# A minibinder against a DUF5063 domain-containing protein

This site on a DUF5063 domain-containing protein posed a mixed chemical problem. Exposed aromatic rings lay among acidic and basic side chains, beside a strand edge with backbone groups available for hydrogen bonding. A binder had to cover the nonpolar surface while compensating any polar groups it cut off from water.

Target sequence: MAISQLDDFARVAQDFCDWAEAPARSVDEEVGIALRLVSQLYSHALNLPELFDEEEVPDTAHQDWFAIFKRFGALPFNYYGACFEPTDVADSLPGVGDVADDLADIWRDLRGGLALHQKGNRPAAAWAWRNSFHTHWGRHATSALYALHCWQSLHHQRGS

Starting binder sequence: DDDDDDDRFRRRRGYHKFFYAKFTEIDGKLYLILRFYLRDPYSPSSERRLVLEKIVEIDPDGDFDYEEVLDDFKEEIHEFLDR

A model of the two together, with the target as the first chain:
Amino acid sequence: MAISQLDDFARVAQDFCDWAEAPARSVDEEVGIALRLVSQLYSHALNLPELFDEEEVPDTAHQDWFAIFKRFGALPFNYYGACFEPTDVADSLPGVGDVADDLADIWRDLRGGLALHQKGNRPAAAWAWRNSFHTHWGRHATSALYALHCWQSLHHQRGS
Amino acid sequence: DDDDDDDRFRRRRGYHKFFYAKFTEIDGKLYLILRFYLRDPYSPSSERRLVLEKIVEIDPDGDFDYEEVLDDFKEEIHEFLDR
């Protein structure tokens, strides 16, 4: 049911935002949580219903975004090699990704829809999340997952 | 001033961000060229627009900390986006 899937996404989005706003745990815990939550966000985003309402998400101050960005400096790495336009095979110049930036952008894109969902405007929340998933945070999610997976795989071979 | 400039700046916080770092040699000297682009997801052209650039000469005999240089440029990016 479309409302059930929307509310499932809202629960995962709330879990992610709660984690982002909480103090950092150990390095290994943070990587594991990031992998689990971003994976769940991506999977549930694929089931978001196509709903619409014109109500806009509340604005997020840059200083609030920057606080989340700094909080993710606790990850064991931030910079990674990125391909920003992977379906453009002529784009050969490697980009510089930043996992803290990825996670802070995801947080910002999710929190506005959470505010709409909490006040009962499910169509506006669904629109905000689904639209920004396709236009913005979905790329951040896949880029972060790839970088985090590669980091974890390298350090898993070393053991704990 | 201009309220339109403030609205455009807030829209730029939602723009797609592209950060590139490239080593290059010019006249026998080594440089790191840092470029930051924005793309308006709603623009018909959808082209990346260069908004910040920094060129750092690298002394091959001196200390060079790549991540420190990236951090410095990221601070400039954050200040730009905060305006």

All structures and changes in binding described here were predicted, not measured.

In the starting model, the binder's first strand paired with the target backbone at V96, and its second helix lay across target Y79, W65, F66 and F69. Each variant was made from, and compared with, the best design so far, called the reference. Mutations are always in the binder, and target residues are labelled as such.

## The first strand and its surroundings

H16Q was predicted to bind better and became the reference. Both histidine and glutamine hydrogen-bonded to the backbone of target T135. Binder P41 gained packing against that threonine, while binder D71 stopped packing against target Y79. The flexible amide may have made the same bond with easier geometry than the ring allowed.

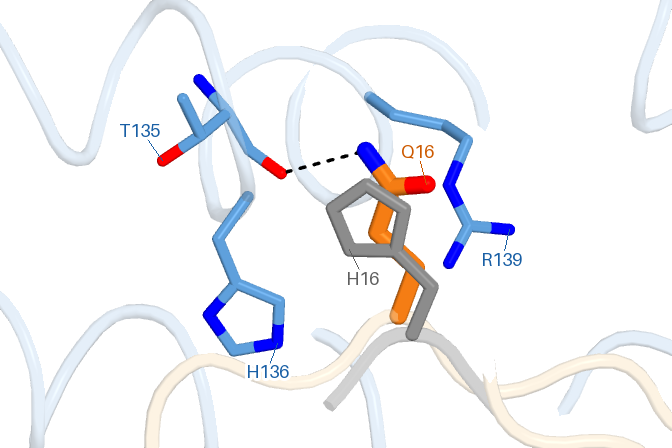
H16Q beside target T135, H136 and R139, with the old side chain in gray, the new one in orange and the target residues in blue. These views use one predicted model apiece and draw its polar contacts as dashes; the discussion ignores those that don't recur across predictions.

Y15W left predicted binding essentially unchanged and was not kept. Tyrosine at this loop position only grazed target H136, and the larger tryptophan did no more. A salt bridge gained between binder R10 and target D59 brought no evident net benefit.

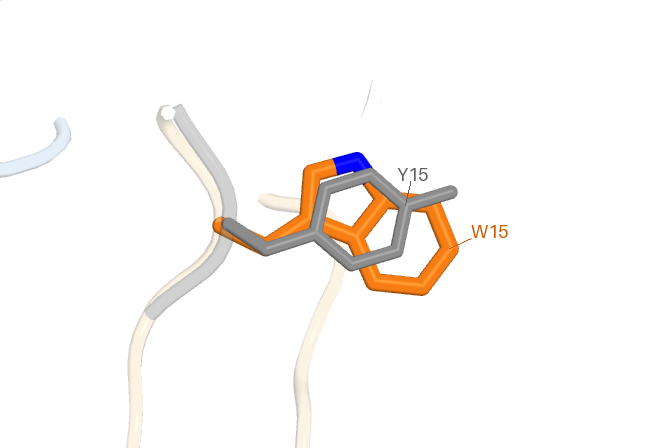
Y15W in the binder loop, with no target residue near enough to be drawn.

With D6A+F9Y+F18I, predicted affinity fell sharply. Binder positions 6 and 9 had no stable target contact before or after, and isoleucine at 18 still rested against target F84. Binder Y20 even gained a hydrogen bond to target D91. The contacts did not explain the loss, and no single mutation could be blamed.

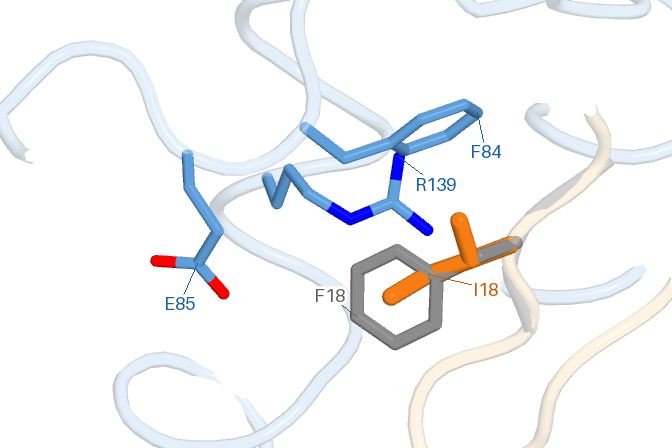
F18I with target F84, E85 and R139.

F19I was predicted to bind worse. Both residues made the backbone hydrogen bond to target V96 and packed against it. Elsewhere, binder L70 reached target V96, and binder R13 lost its packing against target R108. Since the strand pairing survived, the flat ring probably fitted its surroundings better than the smaller, branched side chain.

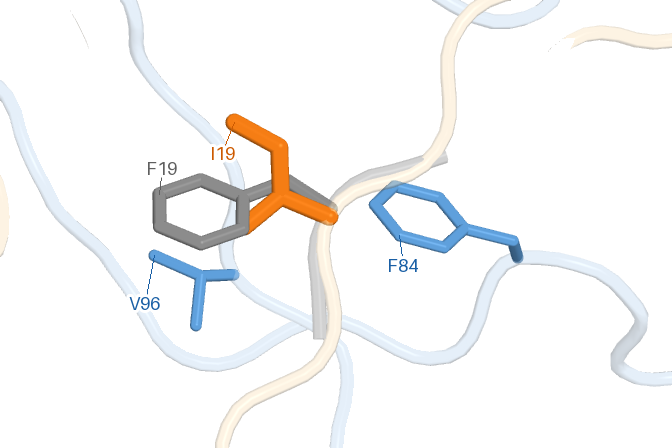
F19I with target F84 and V96.

F18Q+D40P+E67V improved predicted binding, and all three mutations entered the reference. Glutamine at 18 kept the contact with target F84 and added a hydrogen bond to target E85, a plausible match for a spot where a ring adjoins a carboxylate. Binder position 40 stayed off the target, and valine at 67 lay against target Y79 as glutamate had. Binder F9, though not mutated, now packed against target A61, H62 and W65. The gain could not be assigned to any one mutation.

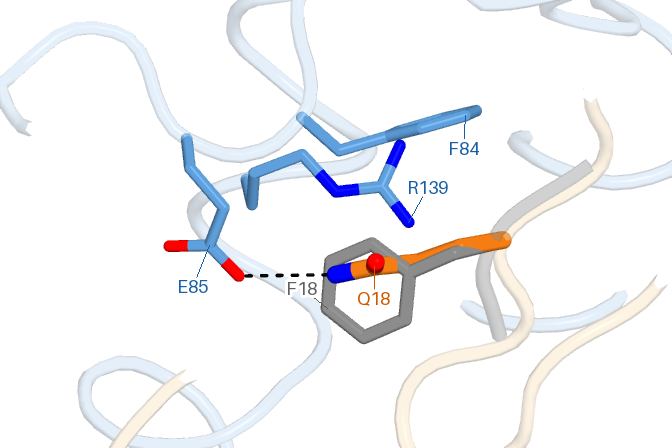
F18Q with target F84, E85 and R139.

## The binder helices and the sheet between them

H78G greatly reduced predicted binding. The histidine, on the second helix, had nestled against target W65, F66 and F69, whereas glycine had no side chain to offer them. Binder F9 also lost its packing against target A61, H62 and W65. Uncovering the aromatic patch was the likely cost, perhaps compounded by glycine's tendency to destabilize helices.

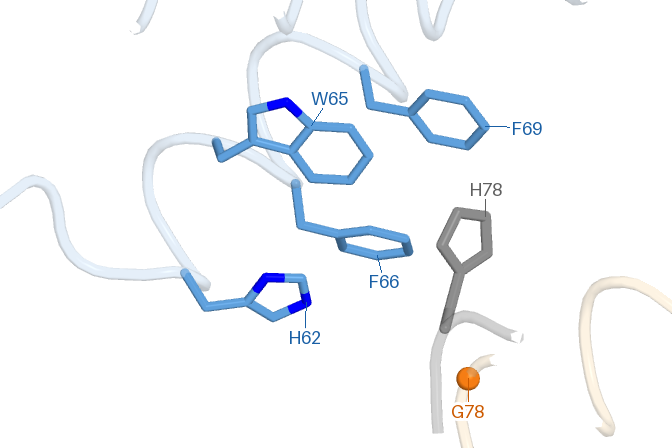
H78G with target H62, W65, F66 and F69.

F9D+K17M+L70H was predicted to bind far worse. In the reference, binder F9 lay against target A61, H62, W65 and R108, binder K17 formed salt bridges with target D101 and D105, and binder L70 touched target Y79. The variant could not be placed reliably on the target, so its contacts were unknown. Removing the ring or the complementary positive charge could each have contributed.

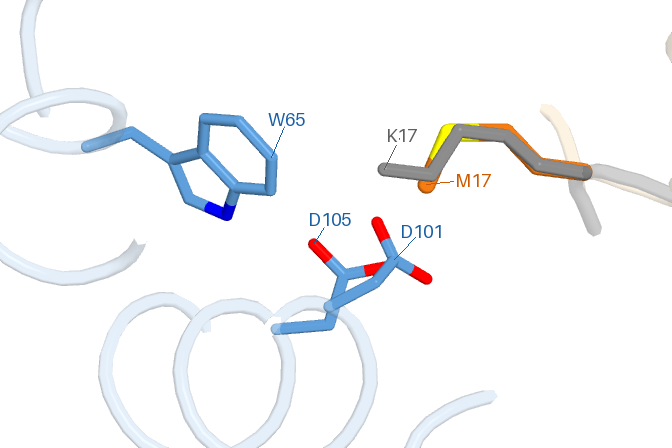
K17M with target W65, D101 and D105, the variant laid onto the reference pose.

Predicted affinity fell with L70M. Methionine kept leucine's contact with target Y79 and extended to target V96. However, binder V67 came away from target Y79, and binder S45 lost a hydrogen bond to target D88. The longer chain may have gained its reach by unsettling nearby packing.

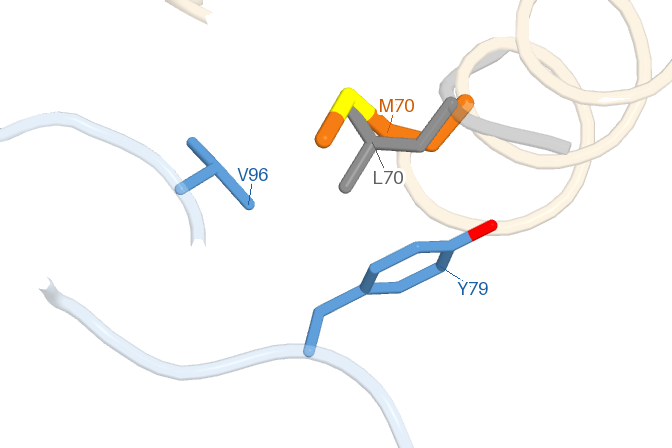
L70M with target Y79 and V96.

F9M+F19H+D71M reduced predicted binding severely, and the binder adopted a different pose. Methionine at 9 held none of phenylalanine's contacts. Position 19 gave up its pairing with target V96 and lay against target H136, while position 71 exchanged a hydrogen bond to target Y79 for packing against target F66. With the whole interface rearranged, the individual effects could not be separated.

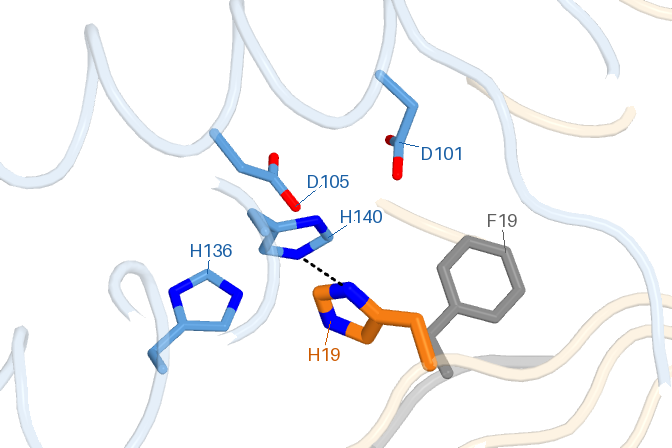
F19H with target D101, D105, H136 and H140, the old binder laid onto the new pose.

G14N+Q18L+P41H was predicted to bind much worse. Leucine at 18 still met target F84 but could not hydrogen-bond to target E85. Position 14 lost its faint contact with target T135 and H136, while histidine at 41 turned a light touch on target T135 into packing and a hydrogen bond to its backbone. Binder F9 lost its backbone hydrogen bond to target R108, and binder R13 lost contacts with target P58 and D59. Replacing glycine may have reshaped the loop, although the missing amide at 18 was another candidate cause.

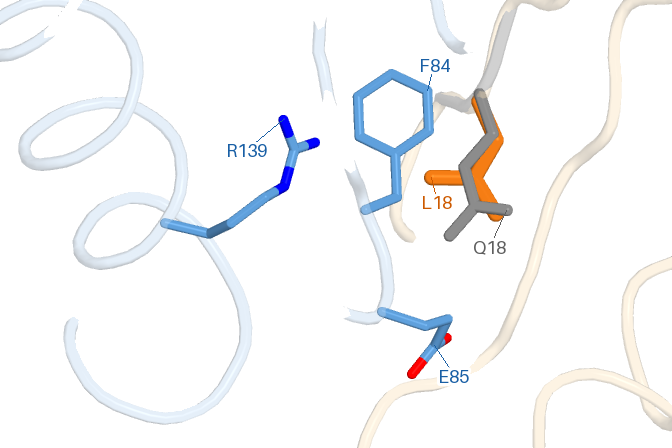
Q18L with target F84, E85 and R139.

For F9E+R10Q+L70V, predicted affinity dropped steeply. Glutamate at 9 made no lasting target contact, and glutamine at 10 lost arginine's marginal contact with target D59 and R108. Valine at 70 remained against target Y79. Binder R13 lost contacts with target P58, D59 and R108, and binder K17 now sat near the like charge of target R108. The pattern suggested that the first helix and its loop had loosened from the target.

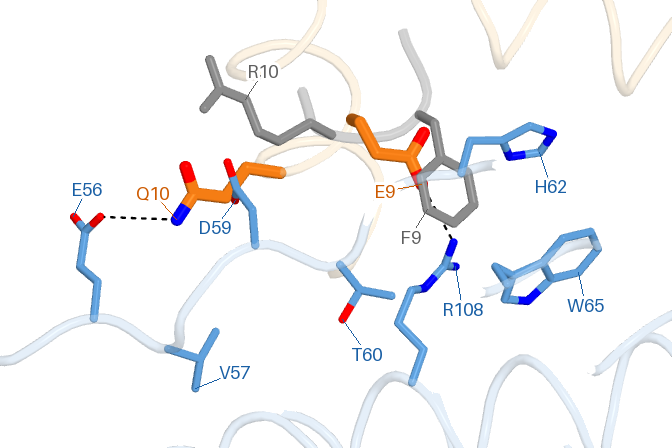
F9E+R10Q with target residues including D59, H62, W65 and R108.

Predicted binding was also much reduced by F9N+Y66L+L81Q. Asparagine at 9 lost the ring's contacts, position 66 no longer brushed target V96, and position 81 had no stable target contact in either form. Binder R13 again lost contacts, and binder K17 again approached target R108. The recurrence pointed toward the loss of F9, though the other mutations could have disturbed the binder's own fold.

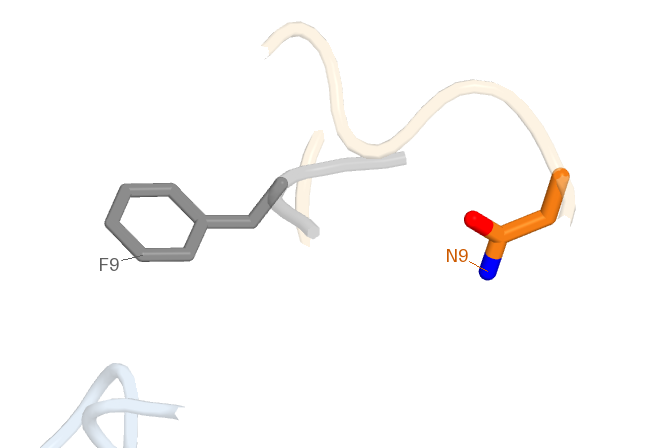
F9N with the old binder laid onto the new pose and no target residue near enough to be drawn.

## The connecting loop and the first strand

R13F was predicted to bind worse. Arginine had formed a salt bridge with target D59, hydrogen-bonded to the backbone of target P58 and R108, and packed against target V57, D59 and R108. Phenylalanine retained only the contact with target V57, and binder F9 slipped off target A61, H62 and W65. Arginine's polar network apparently outweighed the cost of lying near the positive charge of target R108.

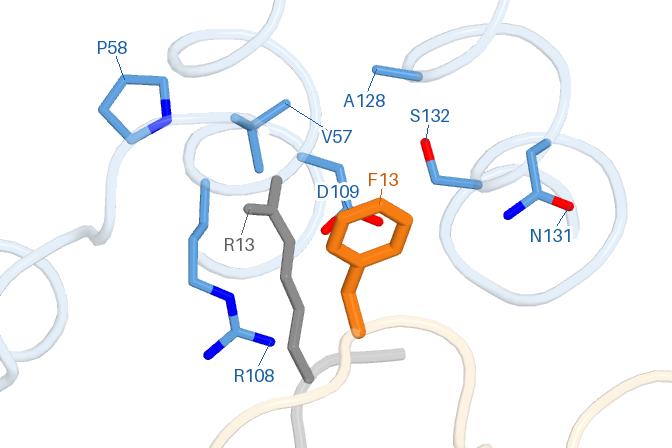
R13F with target residues including V57, P58, R108 and D109.

Y15H made no appreciable difference to predicted affinity, and the reference kept tyrosine. Both residues hydrogen-bonded to target H136 through their own backbone, which may explain why different rings were tolerated here. Binder S45 lost its hydrogen bond to target D88 without an evident penalty.

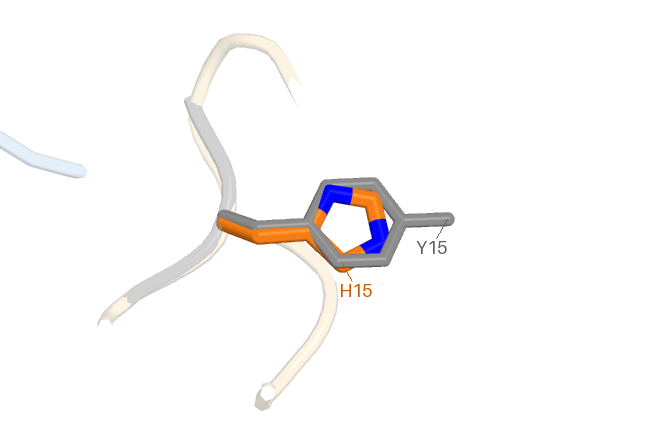
Y15H, with no target residue close enough to be shown.

Q16I lowered predicted affinity substantially. Isoleucine could not reproduce glutamine's hydrogen bond to the backbone of target T135, and it only skimmed target T135 and R139. Binder F9 lost contacts with target A61, W65 and R108, and binder K17 came near the like charge of target R108. Together with H16Q, this suggested that position 16 needed a side-chain hydrogen-bond donor.

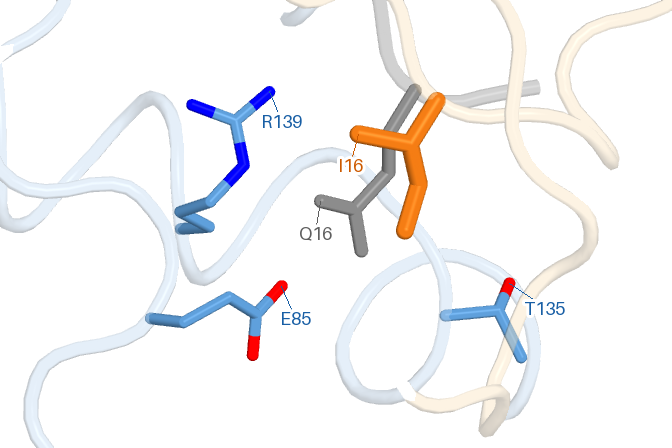
Q16I with target E85, T135 and R139.

With K22E, predicted affinity rose, and the mutation was kept. Lysine had packed against target L93, whereas glutamate made no persistent target contact. The contacts did not account for the improvement.

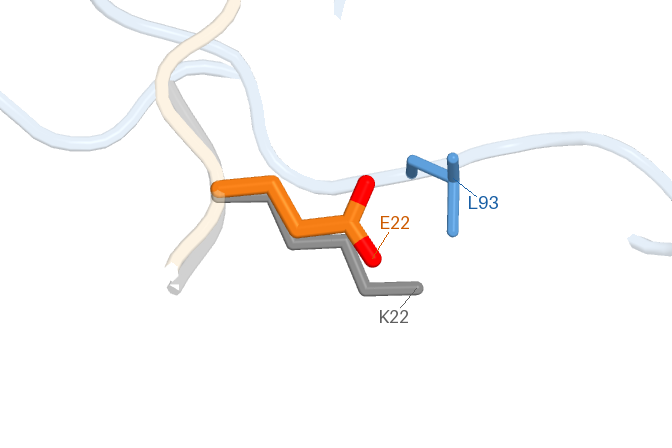
K22E with target L93.

## The interface as a whole

The best design was H16Q+F18Q+K22E+D40P+E67V. It was predicted to bind far better than the starting binder, and its interface was modelled with confidence.

Final binder sequence: DDDDDDDRFRRRRGYQKQFYAEFTEIDGKLYLILRFYLRPPYSPSSERRLVLEKIVEIDPDGDFDYVEVLDDFKEEIHEFLDR

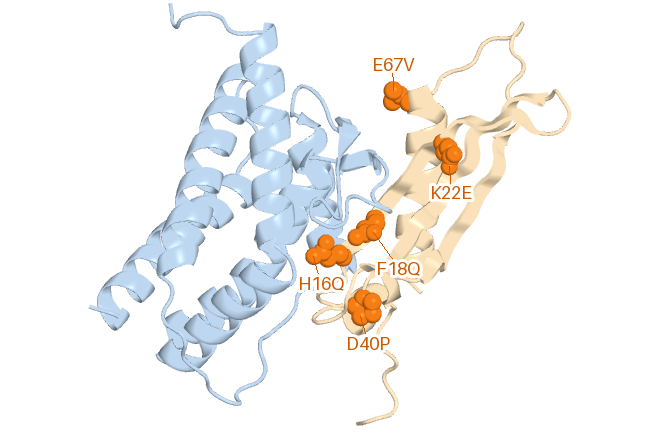
The final complex, with the target in pale blue, the binder in pale orange and the side chains that differ from the start as orange spheres.

The predictions favored a binder strand paired with target V96, with phenylalanine preferred to isoleucine at position 19. They also favored glutamine at 16, which in the final model hydrogen-bonded to target R139 and the backbone of target T135. Along the same strand, binder K17 paired with target D101 and D105, binder Q18 served both target F84 and E85, and binder Y20 covered target F84 and L93 through G95. None of these three was tested alone.

Around the strand, the predictions favored histidine at binder 78 to cover target W65, F66 and F69, and arginine at binder 13 to engage target D59 and the nearby backbone. Leucine was preferred to methionine at binder 70, where it joined binder V67, D71 and K74 around target Y79. Phenylalanine at binder 9 appeared to anchor the first helix beside target H62 and W65, though it was only ever replaced alongside other mutations. Binder position 15 accepted each ring tried, and glutamate was preferred at 22 for unexplained reasons.

The predictions argued against uncovering the target's aromatic patch and against replacing hydrogen-bonding side chains with purely nonpolar ones, most clearly at binder positions 13 and 16.